Scientist: The target is small ribosomal subunit protein bS6 from Chloroflexota, and the binder is a nanobody. Where do they meet?

Target sequence: MRNYELTVIVSPEVEEEALEGAIDKVKQFVAAGGGQVTNVDIWGRRRLAYPIRKHLEGYYAVIQAQISQEALPELERNLKLSEDVIRYLLVRLDA

Starting nanobody: QVQLQESGGGLVQAGGSLRLSCTYSGQGFEIIVLGWFRQAPGKERETVATINLISGSTQYADAVKGRFTISRDNAKDTVYLEMNSLKPEDTAVYYCASGGWDIDGKSQPNWGQGTQVTVSS

Structure prediction before any mutation:
């Protein structure tokens, strides 16, 4: 297990009351690979540096988790297939 | 395109301190994470410290915890690495690097040119 930081942008088409559910799905992707989420920071709507799918804003969330290297390919596959997640960045925090 | 410029390296005696600076700018790229990395001769580049620009969260390599501090000044678009209690083992070229997305959602790291830090005994 290694420490990762996962930053996501959730589509602004997701209703605000459904935002926690969208983030819960991301947490489930981590858990499905045997990982453990250790912190979640949900930030409100933020102006995007550039339009994404013609949207000018999105919901940012920053997730810290312990993830095995063997689980990363499936995690990234699930993130790429998600309709709610329009961007993600996965950064390994420890060397 | 992301532009990163390091400064502040030099020669210092063991036990001393240095402060590295990295100015950053990005056109067509959203910078989410900035970090300091180092490479000693004959070794692979390793992570030293990172800061997430959304949350402010920081992370440090075990070898530098308690001695190094990463911070940022949003007004100057600058990230700092304050290095205290330096050891000869800290001798390396230090690089500033960014992570994030371009307009198409492609993610690849961008690197500065590096600044040499040499710690003498």
């Amino acid at each position: 297990m290694r420490n990762y930081e996962l930053t996501v942008i959730v589509s602004p088409e997701v209703e605000e009351e459904a935002l926690e559910g969208a983030i819960d799905k991301v947490k489930q992707f981590v858990a499905a690979g045997g990982g453990q989420v250790t912190n979640v920071d949900i930030w409100g709507r933020r102006r995007l540096a550039y339009p994404i799918r013609k949207h000018l804003e999105g919901y940012y969330a920053v997730i810290q988790a312990q993830i095995s290297q063997e689980a990363l390919p499936e995690l990234e596959r699930n993130l790429k297939l998600s309709e709610d997640v329009i961007r993600y960045l996965l950064v390994r925090l420890d060397a | 395109q992301v532009q990163l410029q390091e400064s502040g390296g030099g020669l210092v005696q063991a036990g001393g301190s240095l402060r590295l600076s990295c100015t950053y700018s990005g056109q067509g790229f959203e910078i989410i994470v900035l970090g300091w990395f180092r490479q000693a001769p004959g070794k692979e580049r390793e992570t030293v410290a990172t800061i997430n620009l959304i949350s402010g969260s920081t992370q440090y390599a075990d070898a530098v915890k308690g001695r190094f501090t990463i911070s940022r000044d949003n007004a100057k678009d600058t990230v700092y690495l304050e290095m205290n209690s330096l050891k000869p083992e800290d001798t390396a070229v230090y690089y500033c690097a960014s992570g994030g997305w371009d307009i198409d959602g492609k993610s690849q790291p961008n690197w500065g040119q590096g600044t040499q830090v040499t710690v003498s005994s």

Colleague: Mainly on the target's beta sheet, which offers hydrophobic W43, V62 and L89 alongside polar E5, T7 and Q64, with Y50 and L93 in loops. Numbering runs sequentially along each chain, without an antibody scheme. Every structure and effect here comes from comparing computed predictions, and none is measured.

Scientist: Start with G100->W in the binder's CDR3, where glycine grazes target L89. Is binding enhanced?

Colleague: No, predicted binding is greatly diminished. The mutant has no reliable docked position, perhaps because there is no room for tryptophan or the loop needs glycine's flexibility.

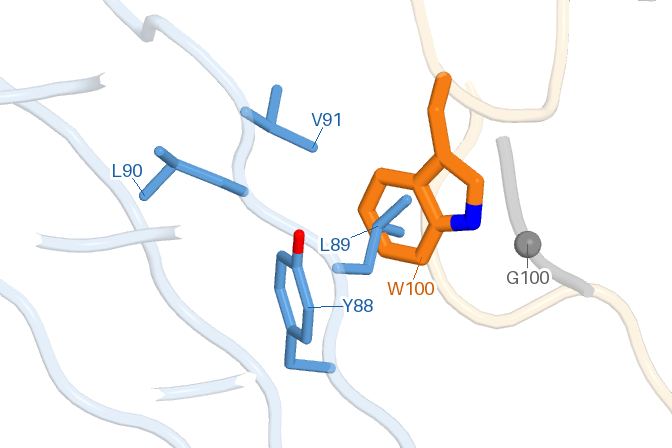
G100->W laid onto the parent's pose near target Y88, L89 and V91, with the old side chain gray, the new one orange and target residues blue. Dashes in these pictures mark polar contacts in a single prediction; some don't hold up in repeat predictions, and the text doesn't count them.

Scientist: Binder I103 rests against target Y50, and its backbone hydrogen-bonds to R87. Judge I103->L: does binding drop?

Colleague: No, it holds steady in the prediction. Leucine keeps both contacts, so either isomer seems to suit that aromatic ring. The parent keeps I103.

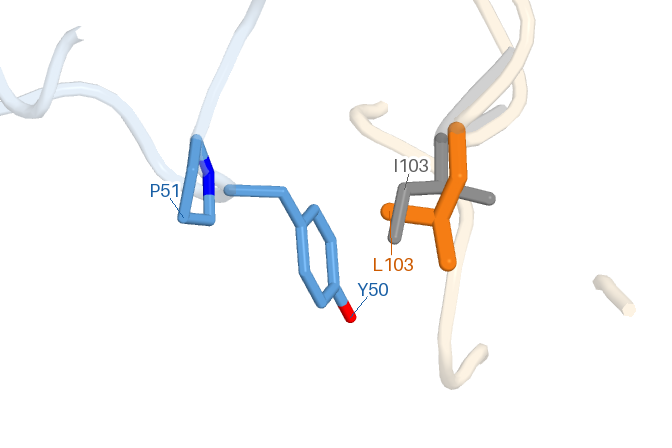
I103->L beside target Y50 and P51.

Scientist: In CDR2, I54 sits against target W43, Y60 and V62. Does I54->V reduce affinity?

Colleague: No, modelled affinity seems steady. Valine reaches the same residues, suggesting that a slightly smaller hydrophobic group suffices. The parent is unchanged.

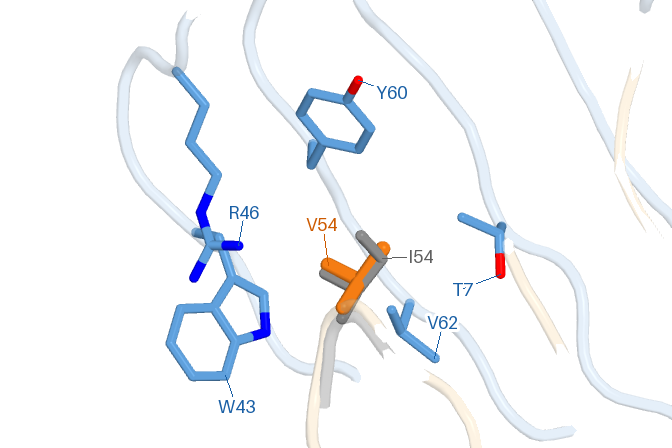
I54->V among target W43, Y60 and V62.

Scientist: At that same patch, is I54->S an improvement over the parent?

Colleague: No, it's a large predicted step backward, with no convincing placement of the binder. Since valine is tolerated, the likely problem is that small, polar serine cannot cover this hydrophobic surface.

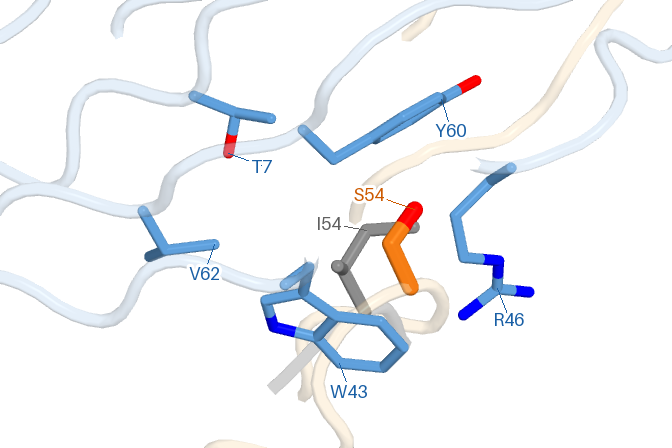
I54->S with target W43, Y60 and V62.

Scientist: CDR1's G28 makes a backbone hydrogen bond to target Y50. Does G28->V enhance binding?

Colleague: No, computed binding is sharply diminished, and the docking becomes uncertain. Glycine may allow a backbone shape that branched valine cannot easily adopt.

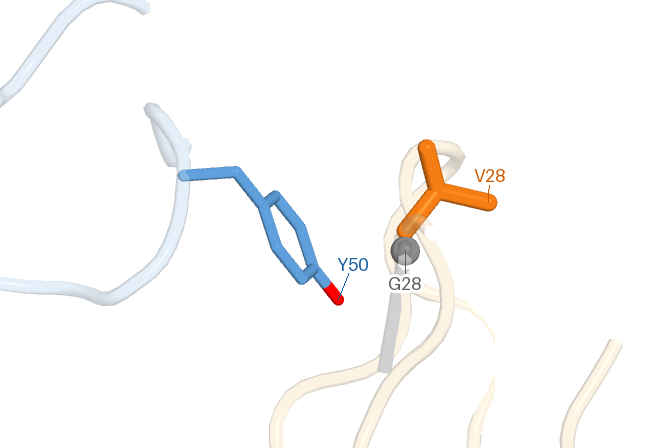
G28->V near target Y50.

Scientist: Binder S57 hydrogen-bonds to target Q64. Judge S57->H: does binding drop?

Colleague: No, it is expected to hold steady. Histidine keeps that bond, leans against Q64 and adds a bond to target D41. The cost of shedding water may offset those gains, and S57 stays.

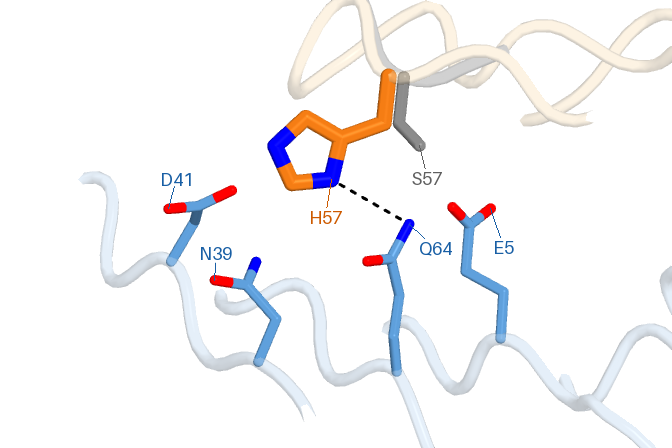
S57->H near target D41 and Q64.

Scientist: E30 in CDR1 touches target A49 and Y60 and hydrogen-bonds to the latter. Does E30->F reduce affinity?

Colleague: Yes, predicted affinity decreases steeply, and no dependable binding arrangement emerges. Phenylalanine cannot replace the side-chain hydrogen bond, and its ring may fit poorly.

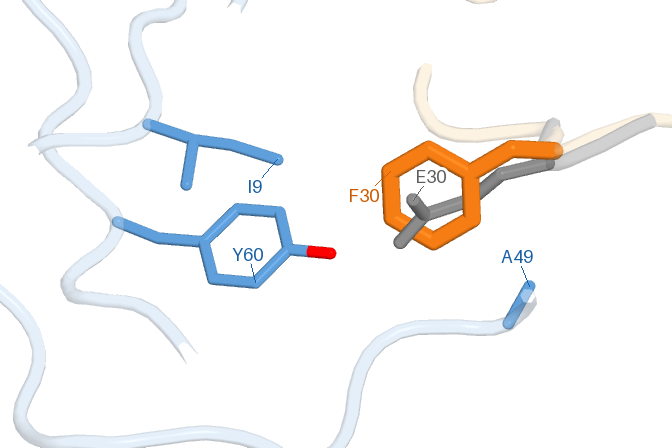
E30->F laid onto the parent's pose, with target I9, A49 and Y60.

Scientist: G105 in CDR3 only brushes target R87. Is G105->N an improvement?

Colleague: No, it's a step backward in modelled binding. Asparagine lies against R87 and hydrogen-bonds to it, so the contacts don't explain the loss.

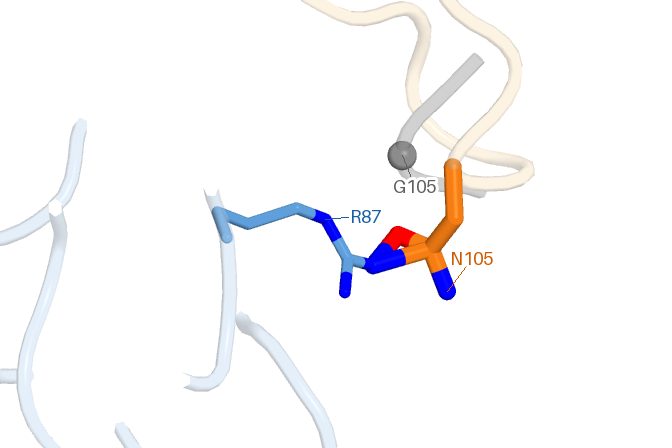
G105->N beside target R87.

Scientist: S55 in CDR2 contacts target W43 and V62. Is binding enhanced by S55->N?

Colleague: Yes, predicted binding is enhanced, and this mutant becomes the parent. Asparagine retains those contacts and hydrogen-bonds to target D41, while binder S57 gains a bond to target E5. The longer amide probably helps by reaching the acidic group without giving up the packing.

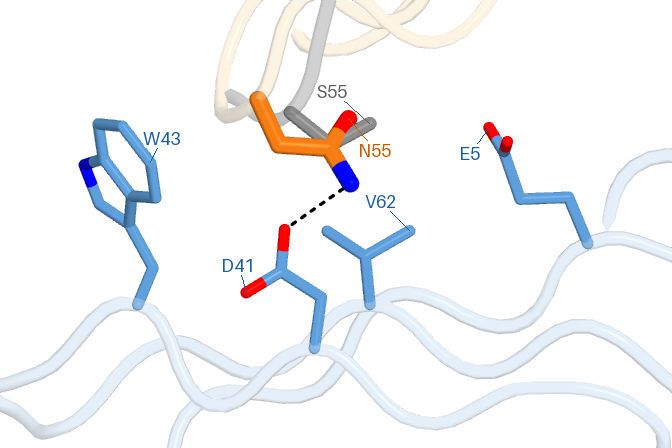
S55->N with target E5, D41, W43 and V62.

Scientist: CDR1's I32 lies against target T7 and L89. Judge I32->L: does binding drop?

Colleague: Yes, it drops in the prediction. Leucine keeps L89 but loses T7, and binder E30 stops packing against target Y60. The position of the side-chain branch seems to matter here, so I32 stays.

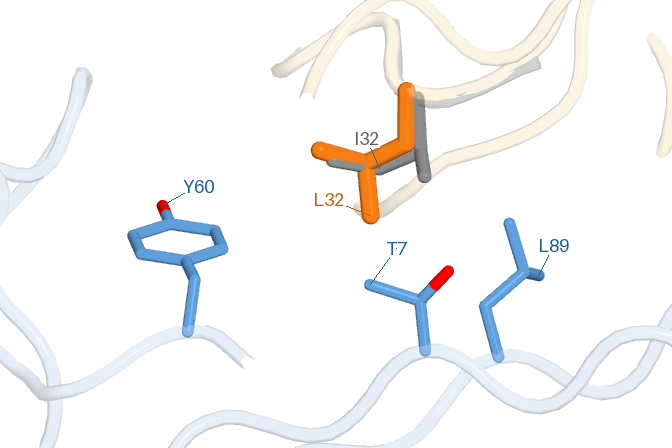
I32->L among target T7, Y60 and L89.

Scientist: Return to binder E30, which touches target A49 and Y60 and bonds to Y60. Does E30->D reduce affinity?

Colleague: Yes, computed affinity seems to decrease. Aspartate keeps the bond and the A49 contact but packs against target Y50 instead of Y60, while binder I54 gains a backbone bond to target R46. With charge preserved, glutamate's extra reach is the likely advantage.

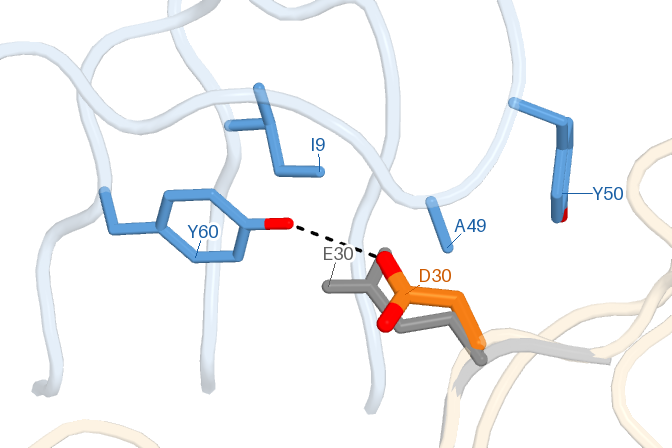
E30->D near target A49, Y50 and Y60.

Scientist: Q59 in CDR2 rests on target L93. Is Q59->N an improvement over the parent?

Colleague: Yes, a predicted improvement, and it is carried forward with N55. Asparagine also rests on L93, so the contacts offer no clear explanation, though a shorter side chain may fit more easily.

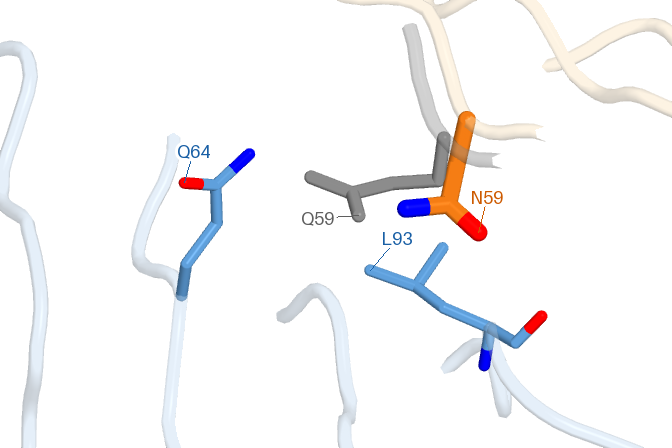
Q59->N beside target Q64 and L93.

Scientist: G99 in CDR3 hardly reaches target L89. Is binding enhanced by G99->F?

Colleague: Yes, modelled binding is enhanced, and F99 joins the parent. Its ring covers target L89 and V91. Binder V33 now meets V91 too, and framework T47 meets target L93. Burying more of this hydrophobic stretch probably accounts for the gain.

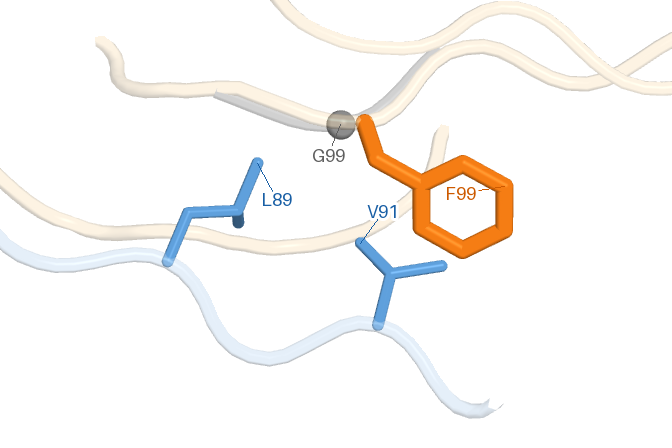
G99->F with target L89 and V91.

Scientist: N52 in CDR2 hydrogen-bonds to target E5 and T7 and sits against E5 and V62. Judge N52->K: does binding drop?

Colleague: Yes, predicted binding drops a long way. Lysine still touches E5 and V62 and forms a salt bridge with E5, but asparagine's hydrogen bonds are gone. Binder I32, I54 and N55 also lose their contacts with target T7, V62 and D41, respectively. The long side chain seems to disturb more than a charge pair can repay.

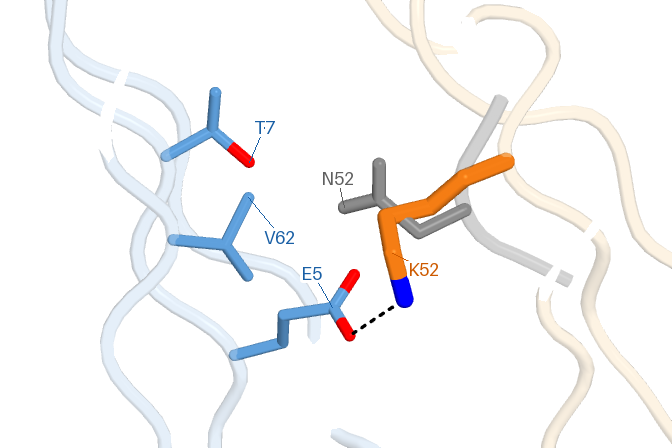
N52->K among target E5, T7 and V62.

Scientist: CDR3's W101 spans target I9, R87, Y88 and L89 and hydrogen-bonds to the Y88 backbone. Does W101->I reduce affinity?

Colleague: Yes, affinity is expected to decrease. Isoleucine loses I9 and the hydrogen bond, although binder I54 picks up target R46. Tryptophan's broad ring and its NH donor probably both contribute, and W101 stays.

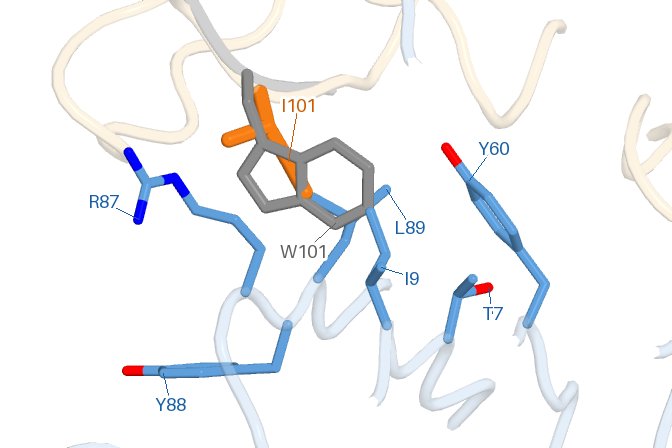
W101->I with target I9, R87, Y88 and L89.

Scientist: In the current parent, N59 touches target L93 and also hydrogen-bonds to its backbone. Is N59->S an improvement?

Colleague: No, predicted binding is on par, so N59 stays. Serine keeps the contact without the bond. Together with the glutamine result, that suggests compactness matters more here than the hydrogen bond.

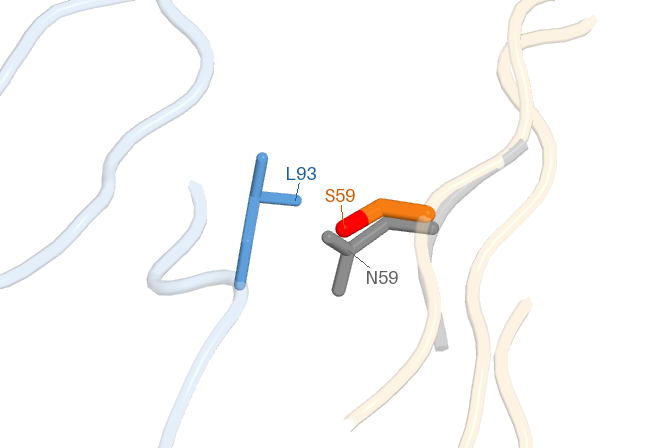
N59->S beside target L93.

Scientist: Which design comes out best overall?

Colleague: The one carrying S55->N, Q59->N and G99->F. It is predicted to bind far better than the starting nanobody, with a confidently modelled interface.

Final sequence: QVQLQESGGGLVQAGGSLRLSCTYSGQGFEIIVLGWFRQAPGKERETVATINLINGSTNYADAVKGRFTISRDNAKDTVYLEMNSLKPEDTAVYYCASFGWDIDGKSQPNWGQGTQVTVSS

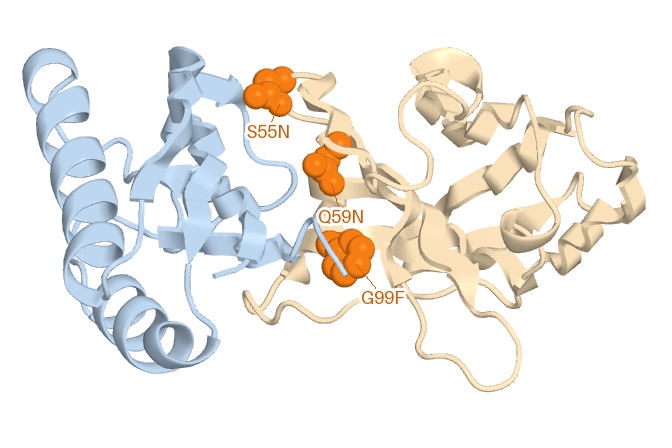
The whole final complex, with the target pale blue, the binder pale orange and side chains that differ from the start as orange spheres.

Scientist: So what does this target want from a binder?

Colleague: The predictions favor hydrophobic cover over its sheet. That means binder F99 on target L89 and V91, binder W101 across target I9 and R87 through L89, and isoleucine at binder position 32 bridging target T7 and L89. Isoleucine or valine suits position 54, against target W43, Y60 and V62, while isoleucine or leucine suits 103, against target Y50.

They also favor polar side chains of suitable length on the binder: N52 for target E5 and T7, N55 for target D41, E30 for target Y60, and a compact asparagine or serine at 59 beside target L93.

They argue against lysine at binder position 52, serine at 54, leucine at 32, isoleucine at 101, and phenylalanine or aspartate at 30. The binder's glycines need individual judgment: position 99 benefits from a ring, whereas 28, 100 and 105 each fare better as glycine than with the replacement tried.